The target was a MoaD/ThiS family protein from Cellulomonas, one of a group of small sulfur carriers that typically end in a pair of glycines. The site covered a patch of strands, the neighbouring loops and the C-terminal tail.

The target sequence: MPDTLMVTLRYFAGAGAAAGVEEEQAALPVGSTVADALGGAGDRRGPALTRVIAASSVMVDGVHQHTREATLRDGATLDVLPPFAGG

The starting design, a helical minibinder of 94 residues: SAGAGSPAAAARAEAILRQLMRELDELFEQLVREIPDPDELEAKFREMLTEKDEEFREQLQAKGLRPAGVFDEAMRHVEKLKRRLRRVLARRRQ

Co-folded model of the target and the binder:
């Protein structure tokens, strides 16, 4: 079993501007959660993205995540969707 | 699933987007017309955006549709309405 998994992070609207990219792949340890992936993204890309992520909803493979505790599978796609009312 | 290669999925997502844009325009005009107080108008507009945000995301999820480009178009439309609202509020606060 591999020690790492690969996920795709997609940054919509203002999240893309904050991240500096619209999409990236990230390697994470097996057992990583949605929160782990998003925390890593903020650490790599900066505090503006961290702030946008904090206000955003997240979908994993098209399923809305009411919390960020879900464990990720290899090949998962996370969509970061800033709120309409933000900003 | 099929994503951008499925014409039926693309058409369905586009229809949801167009309905959202019509509803936002109609509600914006109604709020502006019905709420003369600028602070109340601003609060109700934010409340409406929150409700429509949740509905839009749920409609996409319920139909197995990915947000792809339609979310970015929805956000562009929302930003346009925010700019229009700011003009209305500025006039009412003079």
């Amino acid at each position: 079993m591999p020690d790492t998994l690969m996920v795709t992070l997609r940054y919509f609207a203002g999240a893309g501007a904050a991240a500096g990219v619209e999409e990236e792949q990230a390697a994470l340890p097996v057992g990583s959660t949605v929160a782990d992936a998003l925390g890593g993204a903020g650490d790599r890309r900066g505090p503006a993205l961290t702030r946008v992520i904090a206000a955003s909803s997240v979908m994993v493979d098209g399923v809305h995540q009411h919390t960020r505790e879900a464990t990720l599978r290899d090949g998962a796609t996370l969509d970061v969707l800033p709120p309409f009312a933000g900003g | 699933s099929a994503g951008a290669g499925s014409p039926a999925a693309a058409a369905r997502a586009e229809a949801i987007l167009r309905q959202l844009m019509r509803e936002l325009d109609e509600l914006f005009e109604q709020l502006v017309r019905e709420i003369p107080d600028p602070d109340e108008l601003e609060a109700k507009f934010r409340e409406m955006l929150t409700e429509k945000d949740e509905e839009f995301r749920e409609q996409l999820q319920a139909k197995g549709l990915r947000p792809a480009g339609v979310f970015d178009e929805a956000m562009r439309h929302v930003e346009k309405l925010k700019r229009r609202l700011r003009r209305v509020l500025a006039r009412r606060r003079q």

Every structure here, and every gain, loss or draw in binding, was a computational estimate rather than a measurement.

In the starting model, the binder surrounded F84 in the target's tail with L20 from helix 1, L49, D53 and F56 from helix 2, and F71, A74, M75 and V78 from helix 3. The binder's R46, D53 and K82 made hydrogen bonds to the tail's backbone, while the loop between helices 2 and 3 lay across the target's strands. Each round made one or more changes to the best design so far, called the parent.

Round 1 tried Q61S in helix 2, which probably made little difference to binding. The glutamine had rested against the target's V63 and hydrogen-bonded to the backbone of its H64. Serine gave up the V63 contact but kept the bond, and the binder's E58 picked up another to H64. The shorter polar side chain seemed adequate, but the parent stayed.

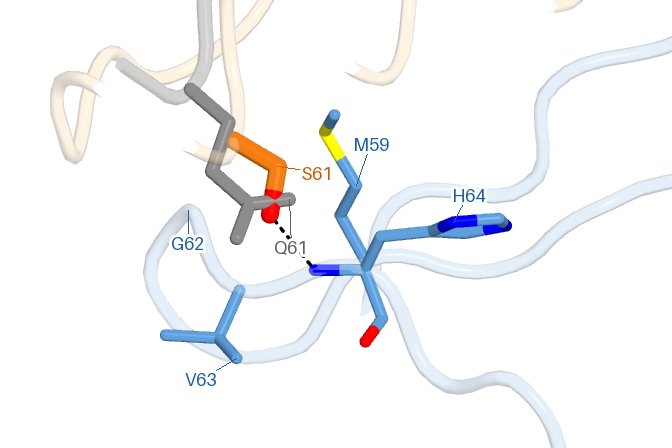
Q61S beside the target's V63 and H64, with the old side chain in gray, the new one in orange and target residues in blue. Dashes in these pictures mark polar contacts in a single prediction; the text goes by what most predictions agree on, which may be fewer bonds.

Round 2 scored P67N, and the predicted verdict was detrimental. From the binder's loop, proline had nestled against the target's F12, M59, D79 and L81, whereas asparagine found no lasting partner. The binder's D72 also traded its hydrogen bond to the target's A13 backbone for contact with F12. A compact, nonpolar ring presumably suited this mostly greasy patch better than an amide did, and it may have stiffened the loop too. Proline was kept.

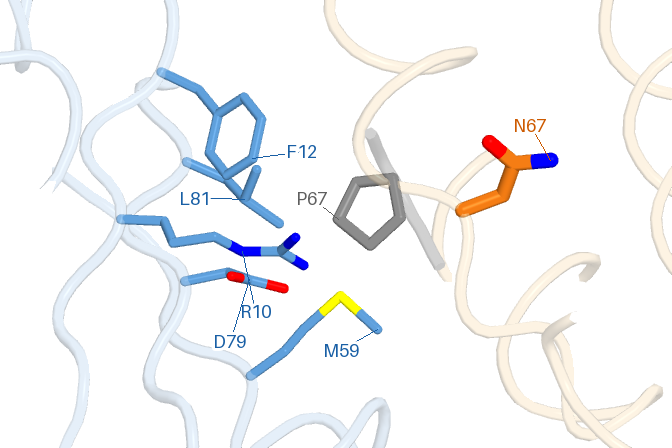
P67N with the target's F12, M59, D79 and L81.

With L20M+Q61H+F71N in round 3, the binder likely ranked far below the parent. The variant could not be placed reliably on the target, so its contacts were unknown. In the parent, L20 had touched the target's F84, Q61 had bonded to its H64 backbone, and F71 had sat among its F12, L81, P82 and F84. Putting a small amide into that hydrophobic cluster was a plausible cause, though the three changes could not be separated. All were dropped.

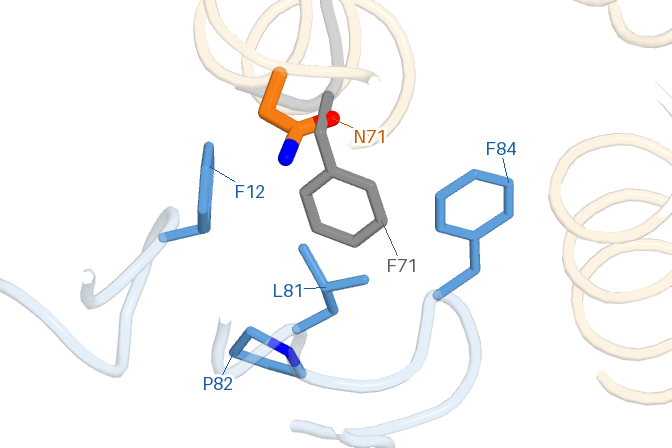
F71N laid onto the parent's pose, near the target's F12, L81, P82 and F84.

D53W, in round 4, probably impaired binding severely. The helix 2 aspartate had both leaned on the target's F84 and hydrogen-bonded to its backbone. With tryptophan there, no trustworthy complex emerged. A bulky indole may have been unable to fit so close to the tail or to reproduce the bond, and the change was discarded.

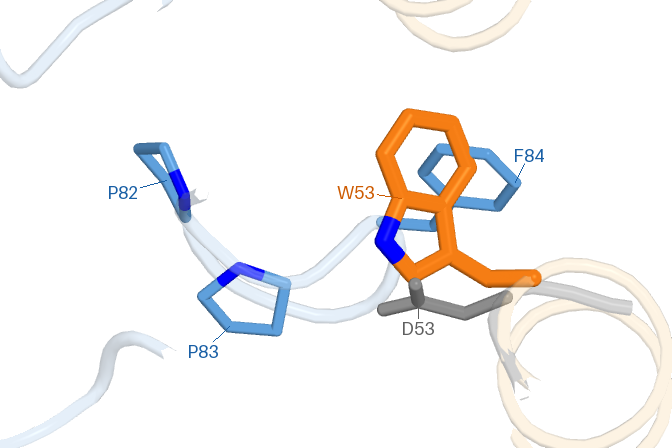
D53W superimposed on the parent's pose, with the target's P82, P83 and F84.

Round 5 scored R57L, also in helix 2, and the computed verdict was strongly beneficial. The binder's arginine had lain against the target's S57, while leucine reached the target's L81 instead. The likely advantage was a hydrophobic side chain meeting a hydrophobic surface, with no charged group to pull out of water. The binder's F56 lost its contact with the target's F84, apparently an affordable loss. R57L became the new parent.

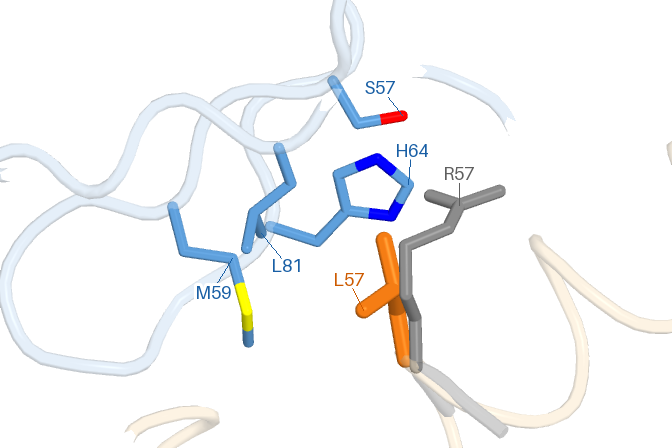
R57L among the target's S57, M59, H64 and L81.

With R46M+R66W+K82T in round 6, the design likely ranked below that parent as a binder. In helix 2, methionine still touched the target's A85 but lost arginine's hydrogen bond to its backbone. In helix 3, threonine gave up lysine's bonds to the backbone of the target's F84 and G86. The loop tryptophan kept arginine's contact with the target's D61 and added its R10 and T77, and the binder's F56 returned to F84. The extra packing may have failed to repay the lost bonds to the tail, but no single change could be blamed. The parent stood.

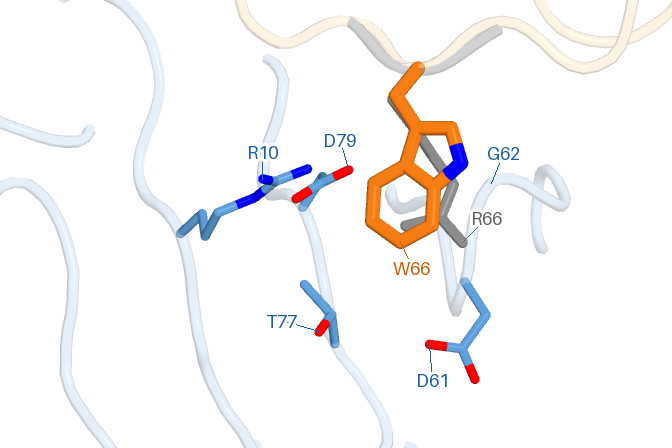
R66W next to the target's R10, D61 and T77.

Round 7 brought D53V+A68I+F71L, which probably weakened binding greatly and left no dependable model of the complex. Valine had no polar group to replace the aspartate's bond to the target's F84 backbone. Isoleucine added bulk where the loop alanine had only grazed the target's F12, and leucine removed the aromatic ring that had spanned F12 and the tail. Any of these could have contributed, and none was kept.

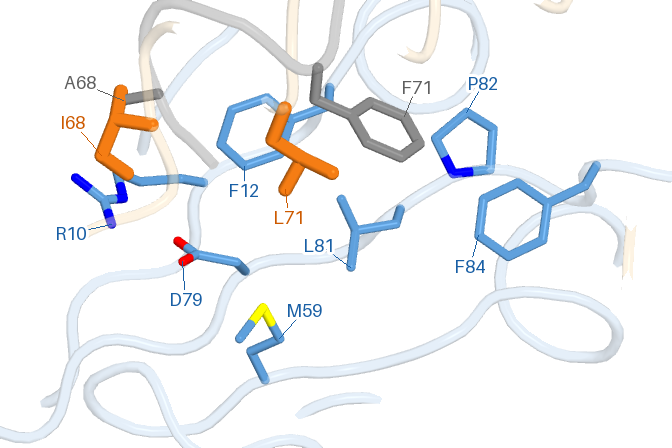
F71L and A68I with the target's F12, M59, L81, P82 and F84.

Round 8 scored D53Q+E54L+L57I, all in helix 2, and the predicted verdict was beneficial. Glutamine preserved the aspartate's contacts with the target's F84, added a hydrogen bond to the backbone of its P82 and lay against its P83. An amide can both donate and accept hydrogen bonds, which makes it a natural partner for exposed backbone. Isoleucine kept leucine's contact with the target's L81 and extended to its M59 and H64. The binder's L54 only brushed H64, where glutamate had made no stable contact. The contacts pointed toward positions 53 and 57, though neither change was tested alone. All three were carried forward in the new parent.

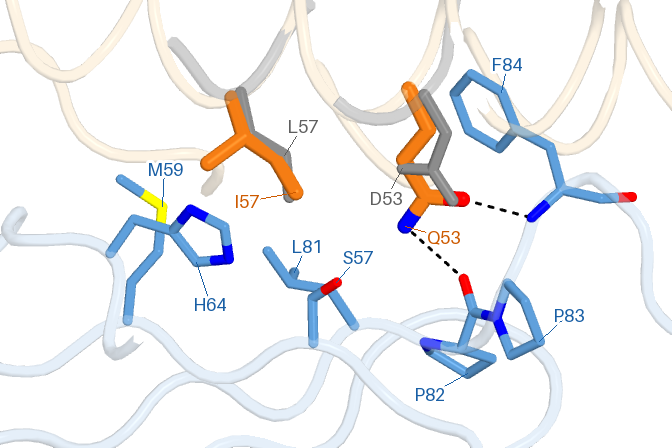
D53Q and L57I with the target's M59, H64 and L81 through F84.

With R66F in round 9, the binder likely fell below the parent. The loop arginine had rested on the target's D61. Phenylalanine settled instead on the target's F12, M59 and L81, with a backbone hydrogen bond to its R10. The binder's F56 and L65 gained contacts with the target's F84 and T77 respectively, but the binder's P67 lost its hold on F12, M59 and D79. The new ring seemed to compete for a surface that proline already covered, and it was not retained.

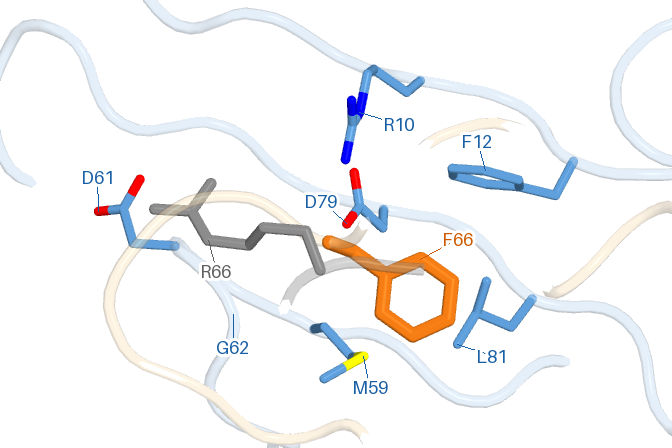
R66F near the target's R10, F12, M59, D61 and L81.

Q53V+F71L+D72L, in round 10, probably did great harm to binding. No convincing placement was found. In the parent, Q53 had bonded to the backbone of the target's P82 and F84, D72 had bonded to that of its A13, and F71 had filled the space between F12 and the tail. Losing two polar side chains and an aromatic ring together may have been too much, although their shares were unclear. The parent was unchanged.

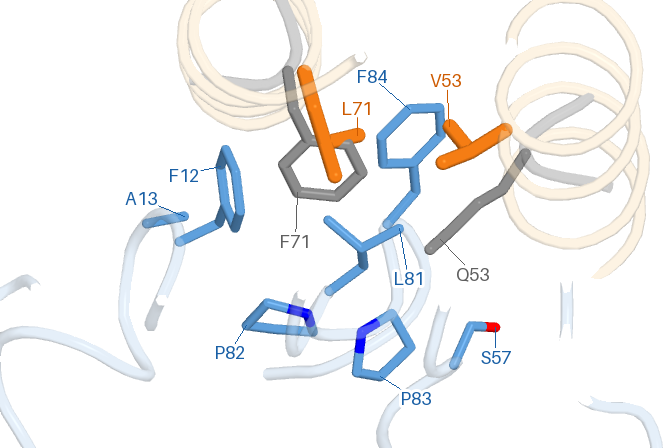
F71L and Q53V laid onto the parent's pose, with the target's F12, A13 and L81 through F84.

Round 11 scored E58H, and the computed verdict was inconsequential. The helix 2 glutamate had only skimmed the target's H64 and H66, whereas histidine pressed against H64 and hydrogen-bonded to it. The added contacts did not explain the flat result, and the change was left behind.

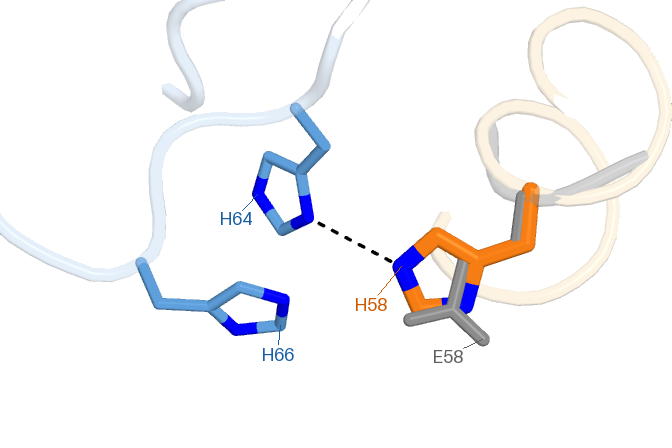
E58H beside the target's H64 and H66.

With I57K in round 12, the design likely ranked beneath the parent as a binder. Lysine still lay along the target's M59 and L81 and even made a hydrogen bond to the target's S57, but it lost isoleucine's contact with H64. Together with the arginine that first occupied this spot, it suggested that a long, positively charged side chain was a poor match for the nonpolar surface here. Isoleucine stayed.

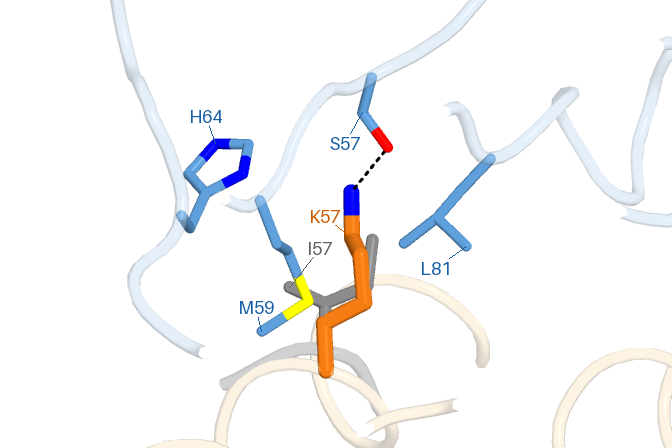
I57K among the target's S57, M59, H64 and L81.

Round 13 tested Q61H alone, and it probably left binding about the same. Like glutamine, histidine touched the target's V63 and bonded to its H64 backbone, and it also leaned on H64. The binder's E58 gained a hydrogen bond to the target's H66, the binder's R66 formed a salt bridge with the target's D61, and the binder's A68 slipped off F12. The change was not adopted, but it hinted that the trouble in round 3 had come from L20M, F71N or both.

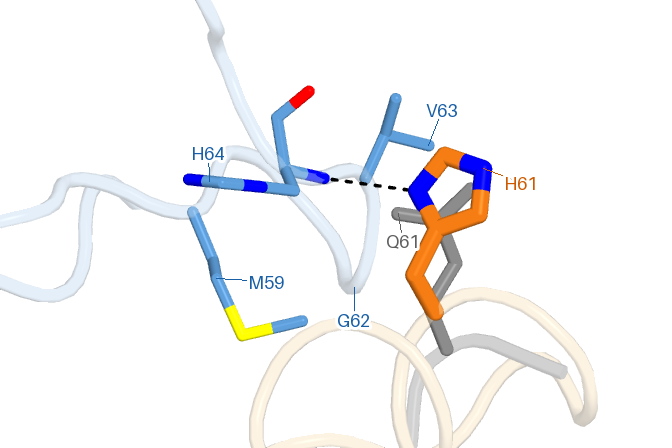
Q61H with the target's M59, G62, V63 and H64.

Round 14 scored Q61L+A68Q+F71L, and the predicted verdict was heavily detrimental. The complex was too uncertain to interpret. Leucine at 61 could not offer a side-chain hydrogen bond to the target's H64, and glutamine at 68 put a larger, polar group where alanine had sat against the target's F12. F71L, which removed the ring beside the target's F12 and F84, was again part of a steep drop, but it had never been tried on its own. The parent remained.

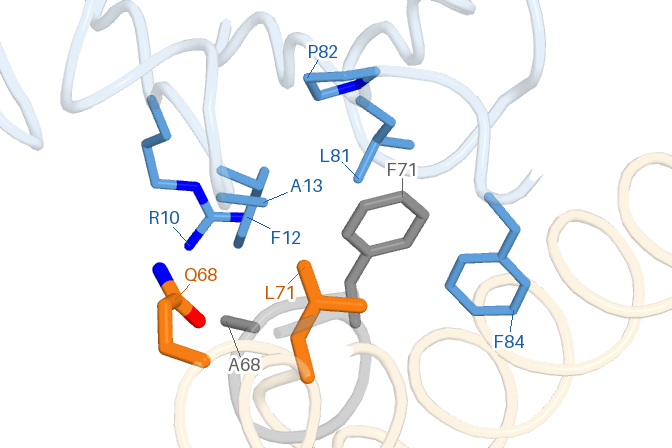
F71L and A68Q near the target's F12, A13, L81 and F84.

With K52Y+Q61V+V78I in round 15, the binder likely ranked far behind the parent. Two changes did little locally: position 52 in helix 2 still just grazed the target's F84, and position 78 in helix 3 still pressed against it. Valine at 61, however, lost the bond to the target's H64 backbone and the contact with V63, leaving only glancing touches on M59, G62 and H64. The binder's I57, A68 and M75 also came away from the target's M59, F12 and P82, respectively. Since serine and histidine had both kept the backbone bond and were tolerated, its loss was a reasonable suspect, though an unproven one. The set was rejected.

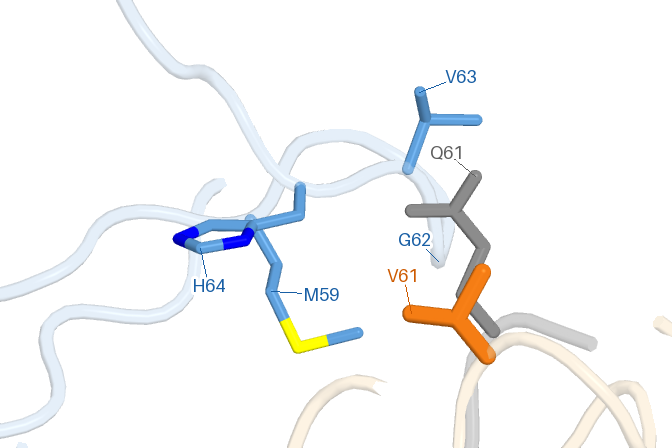
Q61V beside the target's M59, G62, V63 and H64.

R66D, in round 16, probably had no real effect on binding. The loop residue left the target's D61 and formed a salt bridge with its R10, but also came near the like charge of its D79, so attraction and repulsion may have cancelled. The binder's D72 gained packing against the target's A13, while P67 lost the target's M59, D79 and L81. That made lost proline contacts an incomplete explanation for rounds 2 and 9, unless the important one was with F12, which survived here. The parent kept its arginine.

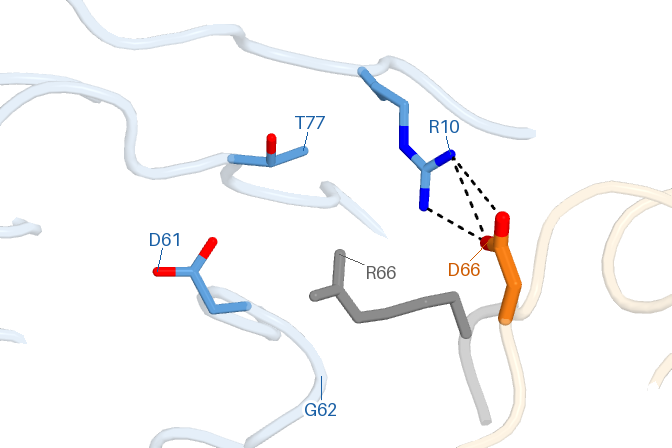
R66D with the target's R10, D61, G62 and T77.

Round 17 scored Q53I+F71I+M75D, and the computed verdict was sharply detrimental, with no credible bound arrangement. Isoleucine at 53 could not make glutamine's bonds to the target's tail, and isoleucine at 71 lacked phenylalanine's broad face. Aspartate brought a charge to the helix 3 position where methionine had covered the target's A13, P82 and F84. Each was a plausible liability, and all three were set aside.

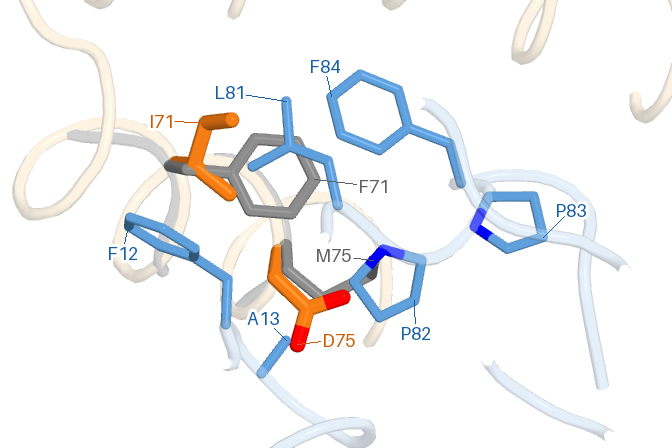
M75D and F71I superimposed on the parent's pose, with the target's F12, A13, P82 and F84.

The best design overall was the one from round 8, which differed from the start by D53Q+E54L+R57I. It was predicted to bind far better than the starting design, and its interface was modelled with confidence.

Its sequence: SAGAGSPAAAARAEAILRQLMRELDELFEQLVREIPDPDELEAKFREMLTEKQLEFIEQLQAKGLRPAGVFDEAMRHVEKLKRRLRRVLARRRQ

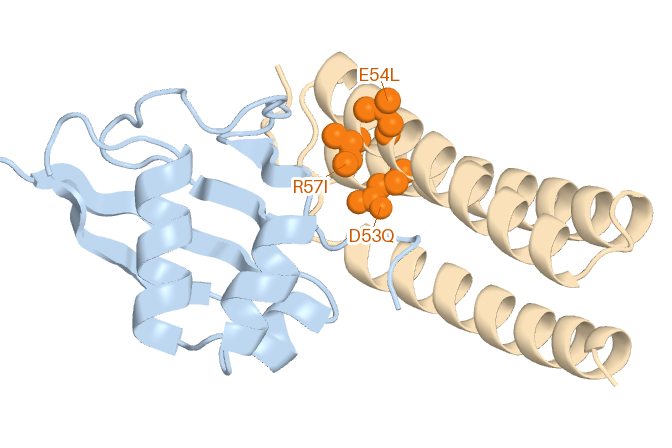
The whole final complex, with the target in pale blue, the binder in pale orange and the side chains that differ from the start as orange spheres.

Against this target, the predictions favored a binder that enclosed the tail's F84 in nonpolar side chains while hydrogen-bonding to the backbone around it. The binder's L20, L49, F71, A74, M75 and V78 supplied the enclosure, and its R46, Q53 and K82 supplied the bonds. Position 53 fared best with a modest polar side chain, and every variant that replaced F71 fell far behind, though always alongside other changes. Over the target's strands, the predictions favored a branched hydrophobic residue at binder position 57, facing L81 and M59, and proline at 67, against F12. Binder position 61 accepted glutamine, serine or histidine, all able to bond to the target's H64 backbone.

The models argued against a positive charge at binder position 57, tryptophan at 53, asparagine at 67 and a large aromatic at 66. They also disfavored combinations that stripped away hydrogen bonds to the target's backbone, even when new packing appeared elsewhere.